# Redesigning a minibinder for glutathione S-transferase

The target is a glutathione S-transferase from flowering plants (Mesangiospermae).

Target sequence: MGDDEEVKVFGMWASPYGRRVELALKLKGIPYEYIEEDLSNKSALLIKHNPVHQKIPVLVHNGKSIPESLVILEYIDETWRNNPILLSQDPYDRAMARFWAKFIDEKILSTTRKVSFTTGKEQEHAIEEVTEQLKLLENEVKGKA

Starting binder: HDDDEEIEEMFSDLIDSLTRVIKRIIRRIKKDPDGRFAFIQIISLLFDAGFLLMMRGEGDEETSRLFRLVIQFFDDPR

None of these binders has been made or tested, and every structure and binding effect here is a prediction.

## Nonpolar contacts across the binder

Would swapping the starting binder for its F39→M variant improve predicted binding? No, it's a lateral change. On the binder's helix 2, F39 rests against the target's V141, and methionine does the same, so the aromatic ring appears dispensable here. The parent, meaning the best design so far and the base for each step, stays as it is.

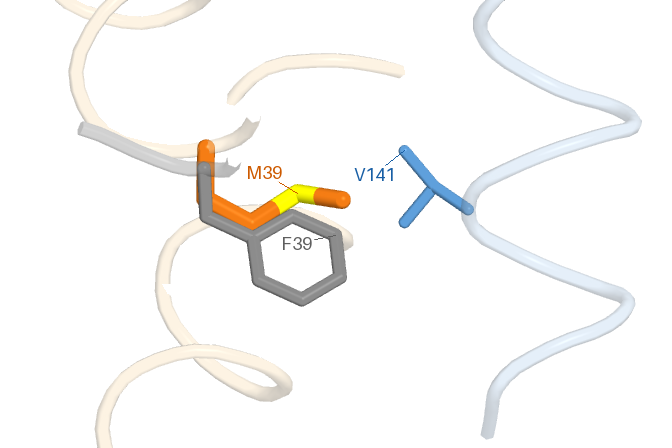
Binder change F39→M beside the target's V141, with the old side chain gray, the new one orange and target residues blue. These views use one predicted model apiece and draw its polar contacts as dashes; the text counts only contacts that most of the models share.

Tighter or looser binding after P77→I? Much looser, by prediction. P77 sits in the binder's tail, nestled against the target's L23, K26 and L27. With isoleucine there, the binder has no reliable placement on the target. Both residues are nonpolar, so what matters may be proline's compact ring and the way it restrains the backbone.

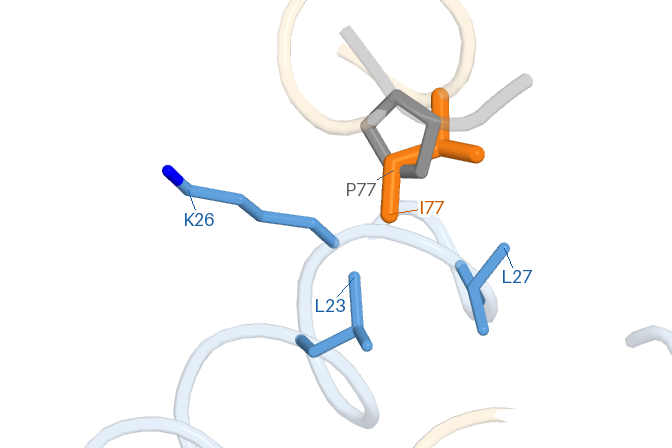
P77→I, laid onto the parent's pose, near the target's L23, K26 and L27.

Following F37→L + F74→Y, how does the binder compare with the parent? It is predicted to bind worse. On helix 2, leucine keeps F37's contacts with the target's L73, L86 and L87, including the backbone hydrogen bond to L86, but no longer reaches E74. On helix 3, tyrosine holds on to the target's R19 and L23 while losing E22 and K26. Both positions give something up, and either could be responsible.

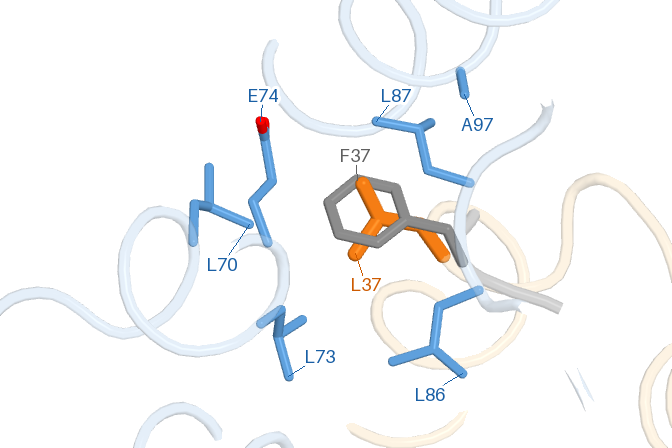
F37→L among the target's L70, L73, E74, L86, L87 and A97.

Would trading the parent for the L14→A variant strengthen the modelled interaction? No, it's a large setback. L14 extends from the binder's helix 1 onto the target's I127 and V130, and the alanine variant finds no convincing binding position. A lone methyl group probably leaves too much of this greasy patch uncovered.

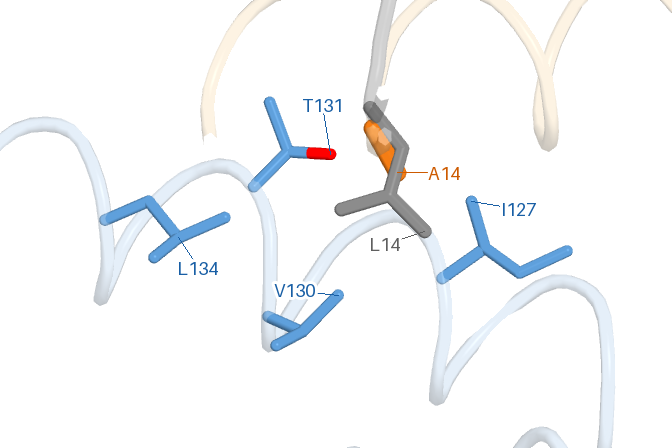
L14→A facing the target's I127, V130, T131 and L134.

## Helix 1 and the front of helix 2

Is the predicted grip tighter or looser after I7→T + Q41→V? Tighter. On helix 1, I7 lay against the target's E124 and I127, whereas threonine hydrogen-bonds to E124. On helix 2, Q41 touched the target's R20, L70 and A101, while valine makes no consistent contact in this model. The binder's F51 also picks up the target's A14.

A hydroxyl suits a neighboring glutamate, and removing an amide from partly nonpolar surroundings could help too, but the two effects can't be separated. Both changes carry forward into the new parent.

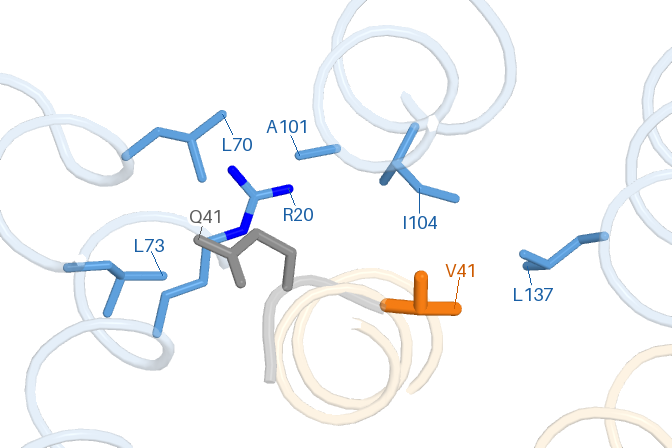
Q41→V near the target's R20, L70, L73, A101, I104 and L137.

With F39→R, how does computed binding compare with the parent's? It is worse. F39 has no persistent target contact in this parent. Arginine reaches the target's loop, touching P84 and L86 and hydrogen-bonding to the backbone of I85 and L86. But the whole binder shifts, and its M10, F11 and I40 lose their contacts with the target's E128, I127 and R20, respectively. The new bonds apparently don't pay for that displacement.

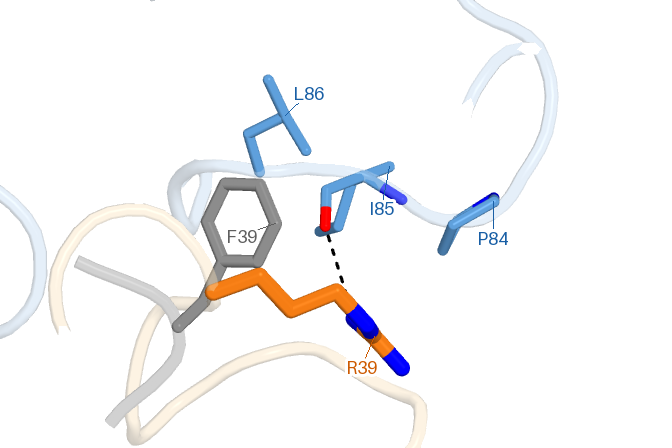
F39→R by the target's P84, I85 and L86, with the old binder laid onto the new pose.

Would the V21→I variant make a better predicted binder than the parent? No, it's a setback. From helix 1, V21 meets the target's L134, L137 and E138. Isoleucine keeps L134 and E138 but loses L137, despite being larger. Farther away, the binder's L45 gains the target's I108 and F51 leaves A14, suggesting that the extra carbon nudges the fit.

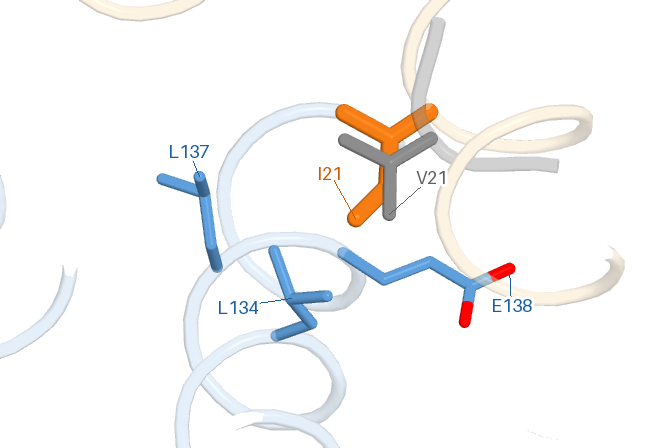
V21→I against the target's L134, L137 and E138.

Tighter or looser after D3→E? Neither, really, in the prediction. Both acids sit at the beginning of helix 1 without a lasting target contact. Elsewhere, the binder's D48 forms a salt bridge with the target's R113, and L52 meets R113 and F117, but these additions bring no clear benefit. The parent keeps D3.

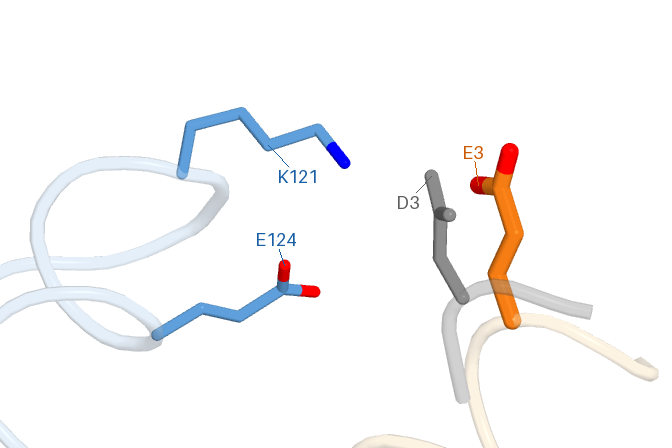
D3→E with the target's K121 and E124.

Following M10→L, how does the binder measure up to the parent? It is expected to bind comparably. Either side chain lies across the target's E124, I127 and E128. A medium-sized nonpolar residue seems sufficient at this spot on helix 1, and methionine stays.

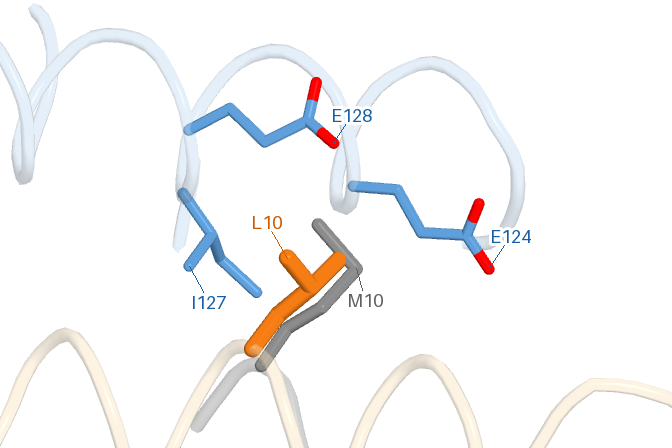
M10→L alongside the target's E124, I127 and E128.

## The binding faces of the three helices

Would replacing the parent with the I40→S + L45→M variant improve predicted binding? No, it's a major setback, with no dependable pose. Both positions lie on helix 2, where the parent's I40 presses against the target's R20 and L73 and its L45 has no regular partner. Putting a small polar serine in place of that isoleucine is a plausible cause, though methionine may contribute.

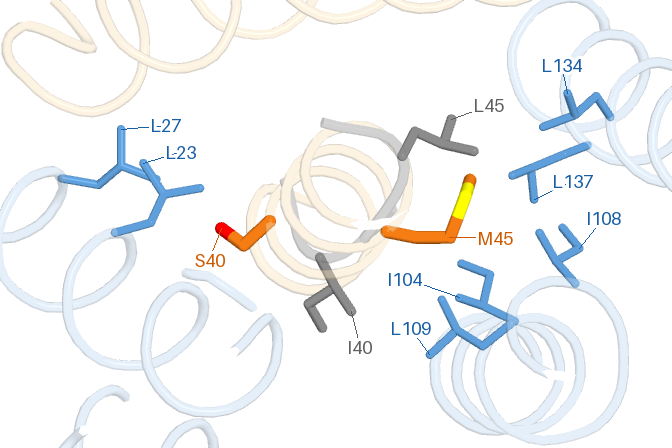
I40→S + L45→M amid the target's L23, L27, I104, I108, L109, L134 and L137.

Does F39→L leave modelled binding tighter or looser? Looser. Leucine only grazes the target's V141, and the parent's F39 has no firm contact to lose, so the contacts don't explain the drop. Since methionine was tolerated in the starting binder, nonpolar character alone evidently isn't enough at this position.

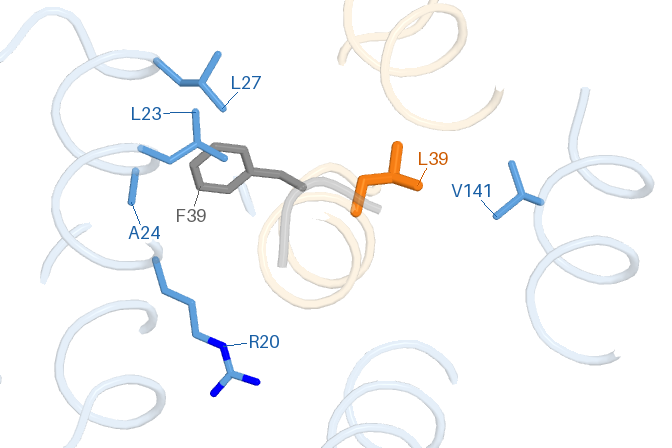
F39→L near the target's R20, L23, A24, L27 and V141.

After L14→I + L52→I, where does the binder stand against the parent? It is predicted to bind far worse and has no credible placement. The parent's L14 covers the target's I127 and V130, while L52, on helix 2, just brushes S116. Isoleucine branches closer to the backbone than leucine does, which changes both its reach and its fit in a helix. Together with the alanine result, this hints that position 14 needs leucine's shape, although L52→I can't be cleared.

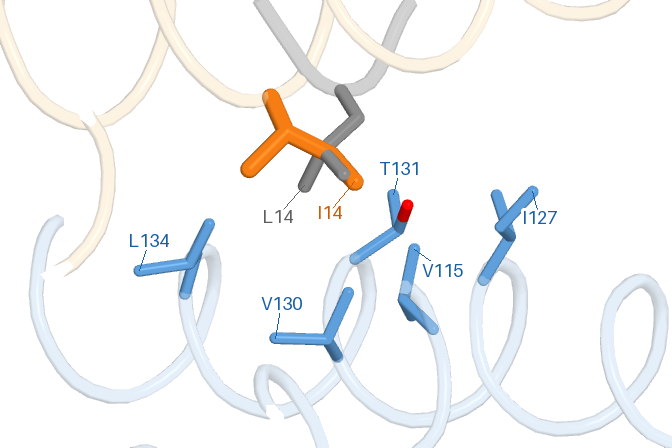
L14→I beside the target's V115, I127, V130, T131 and L134.

Would switching to the F74→D variant improve on the parent's computed binding? No, it's a severe setback. The binder's F74 lies on the target's R19 and L23, and with aspartate the complex has no well-defined arrangement. An acid might seem a natural partner for arginine, but the ring probably serves by covering the leucine and the arginine's hydrocarbon stem, which a short, charged side chain cannot do.

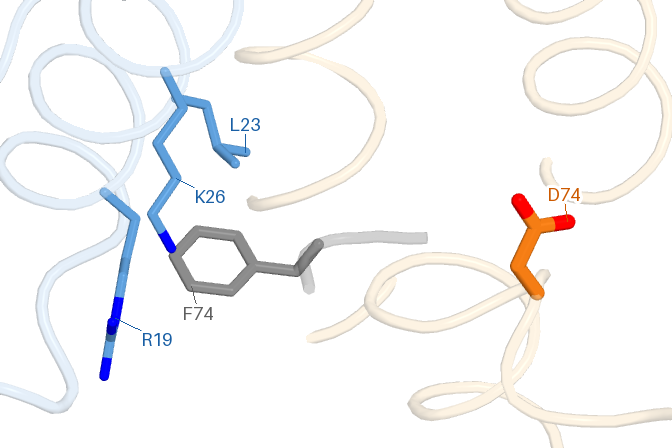
F74→D, laid onto the parent's pose, by the target's R19, L23 and K26.

Tighter or looser with S44→H + F74→P? The prediction is far looser, again without a trustworthy pose. On the binder's helix 2, S44 hydrogen-bonds to the target's R20, and histidine may be too bulky for that spot. Proline removes F74's ring from the target's R19 and L23 and could disrupt helix 3. Either change might be enough to cause the loss.

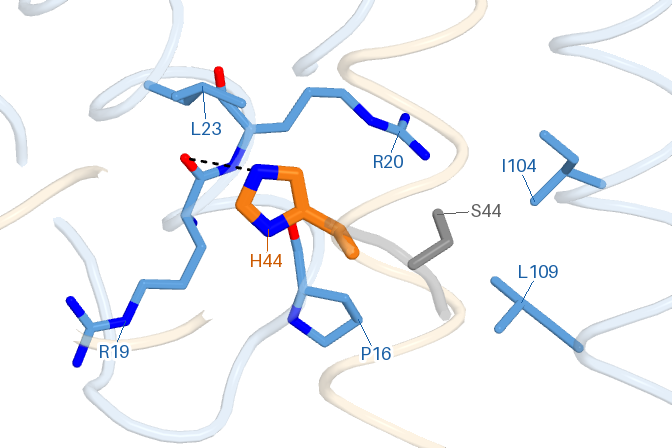
S44→H among the target's P16, R19, R20, L23, I104 and L109.

## The target's L86 loop and L134 helix

Following R36→A, how does the binder compare with the parent? It is predicted to bind far better. At the start of helix 2, R36 leaned against the target's L86, and alanine makes a backbone-to-backbone hydrogen bond with that residue. Elsewhere, the binder's D48 and L52 engage the target's R113, while R28 loses its hydrogen bond to V141.

Removing a long, charged side chain may let the backbones settle together. Still, the starting binder made the same backbone bond with arginine, and the R113 contacts appeared with D3→E to little effect, so the contacts explain the gain only in part. This variant becomes the parent.

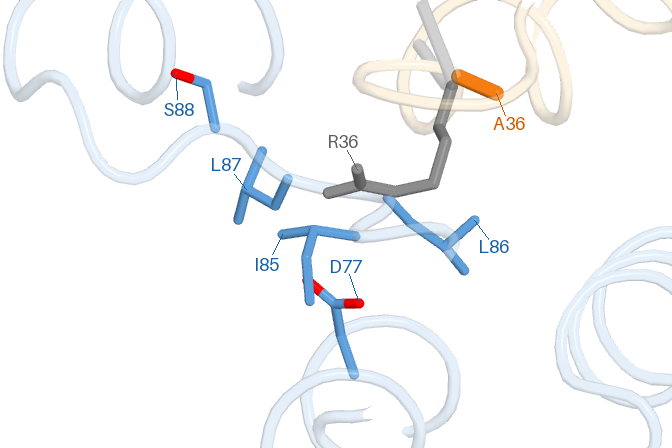
R36→A next to the target's D77, I85, L86, L87 and S88.

Would swapping this parent for the L18→A variant improve predicted binding? Yes, it's an improvement. On helix 1, L18 sits against the target's L134, which alanine scarcely reaches. The binder's F11 also loses the target's V115, Q123 and I127, while L45 gains T112. A smaller residue may let the helices seat more comfortably, though the contacts offer no clear explanation. A18 carries forward.

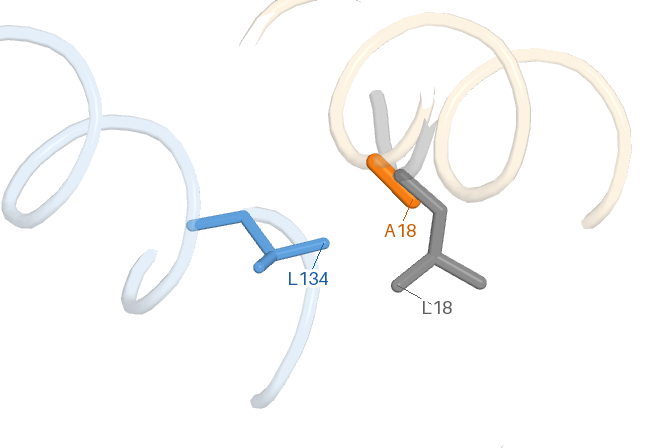
L18→A opposite the target's L134.

Is computed binding tighter or looser after M10→L + R24→Y? Neither, really. Leucine again preserves M10's contacts with the target's E124, I127 and E128. Farther along helix 1, R24 forms a salt bridge with the target's E138 but sits near the like-charged K142. Tyrosine gives up both the attraction and the repulsion, resting against V141 and K142 and hydrogen-bonding to V141's backbone. The trade seems roughly even, and neither change is kept.

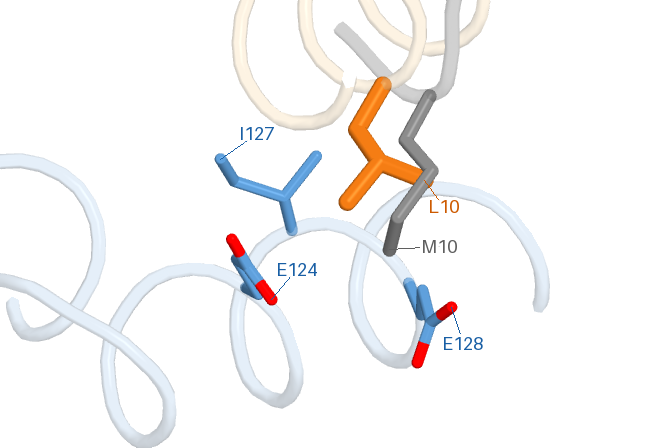
M10→L beside the target's E124, I127 and E128.

With A49→I, how does the binder fare against the parent? It binds comparably in the model. On helix 2, A49 only skims the target's T112, whereas isoleucine settles against T112 and L134. The binder's F11 recovers its earlier contacts, but I29, F37 and L45 lose the target's L27, R98 and T112, respectively. The added bulk seems to redistribute contact without a net gain, so alanine stays.

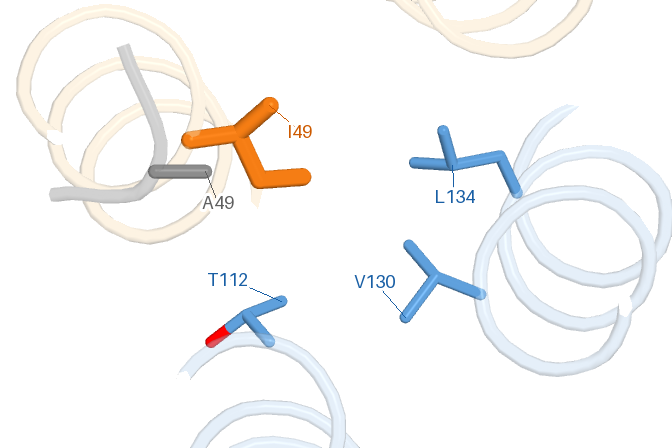
A49→I near the target's T112, V130 and L134.

## The whole interface

The best design carries I7→T + L18→A + R36→A + Q41→V. It is predicted to bind far better than the starting binder, and its interface is modelled with confidence.

Its sequence: HDDDEETEEMFSDLIDSATRVIKRIIRRIKKDPDGAFAFIVIISLLFDAGFLLMMRGEGDEETSRLFRLVIQFFDDPR

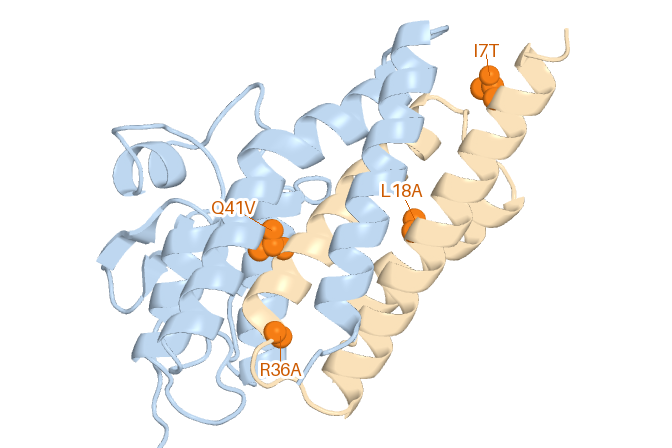
The final complex, with the target pale blue, the binder pale orange and the side chains that differ from the start as orange spheres.

The predictions favor a largely nonpolar binding face with well-matched shapes. On helix 1, that means L14 over the target's I127 and V130, valine rather than isoleucine at 21, and methionine or leucine at 10. On helix 2, F37 lies against the target's L73 and L87 and I40 against L23 and L27, though both were changed only in pairs. An aromatic F74 and a compact P77 cover the target's surface around R19, L23 and K26.

Polar contacts complete the modelled fit. The binder's T7 bonds to the target's E124, a small S44 to R20, and the backbone at 36 and 37 to L86. Salt bridges link the binder's D48 to the target's R113, and its R20 and R24 to E138, although the R24 bridge appears replaceable.

Smaller side chains are favored in places: alanine at binder positions 36 and 18, and valine at 41 when paired with T7. The predictions argue against shrinking L14, putting an acid at 74, exchanging P77 for isoleucine, or placing arginine or leucine at 39. On this target, an added contact is no guarantee of better predicted binding, and the fit of the whole binder appears to matter more.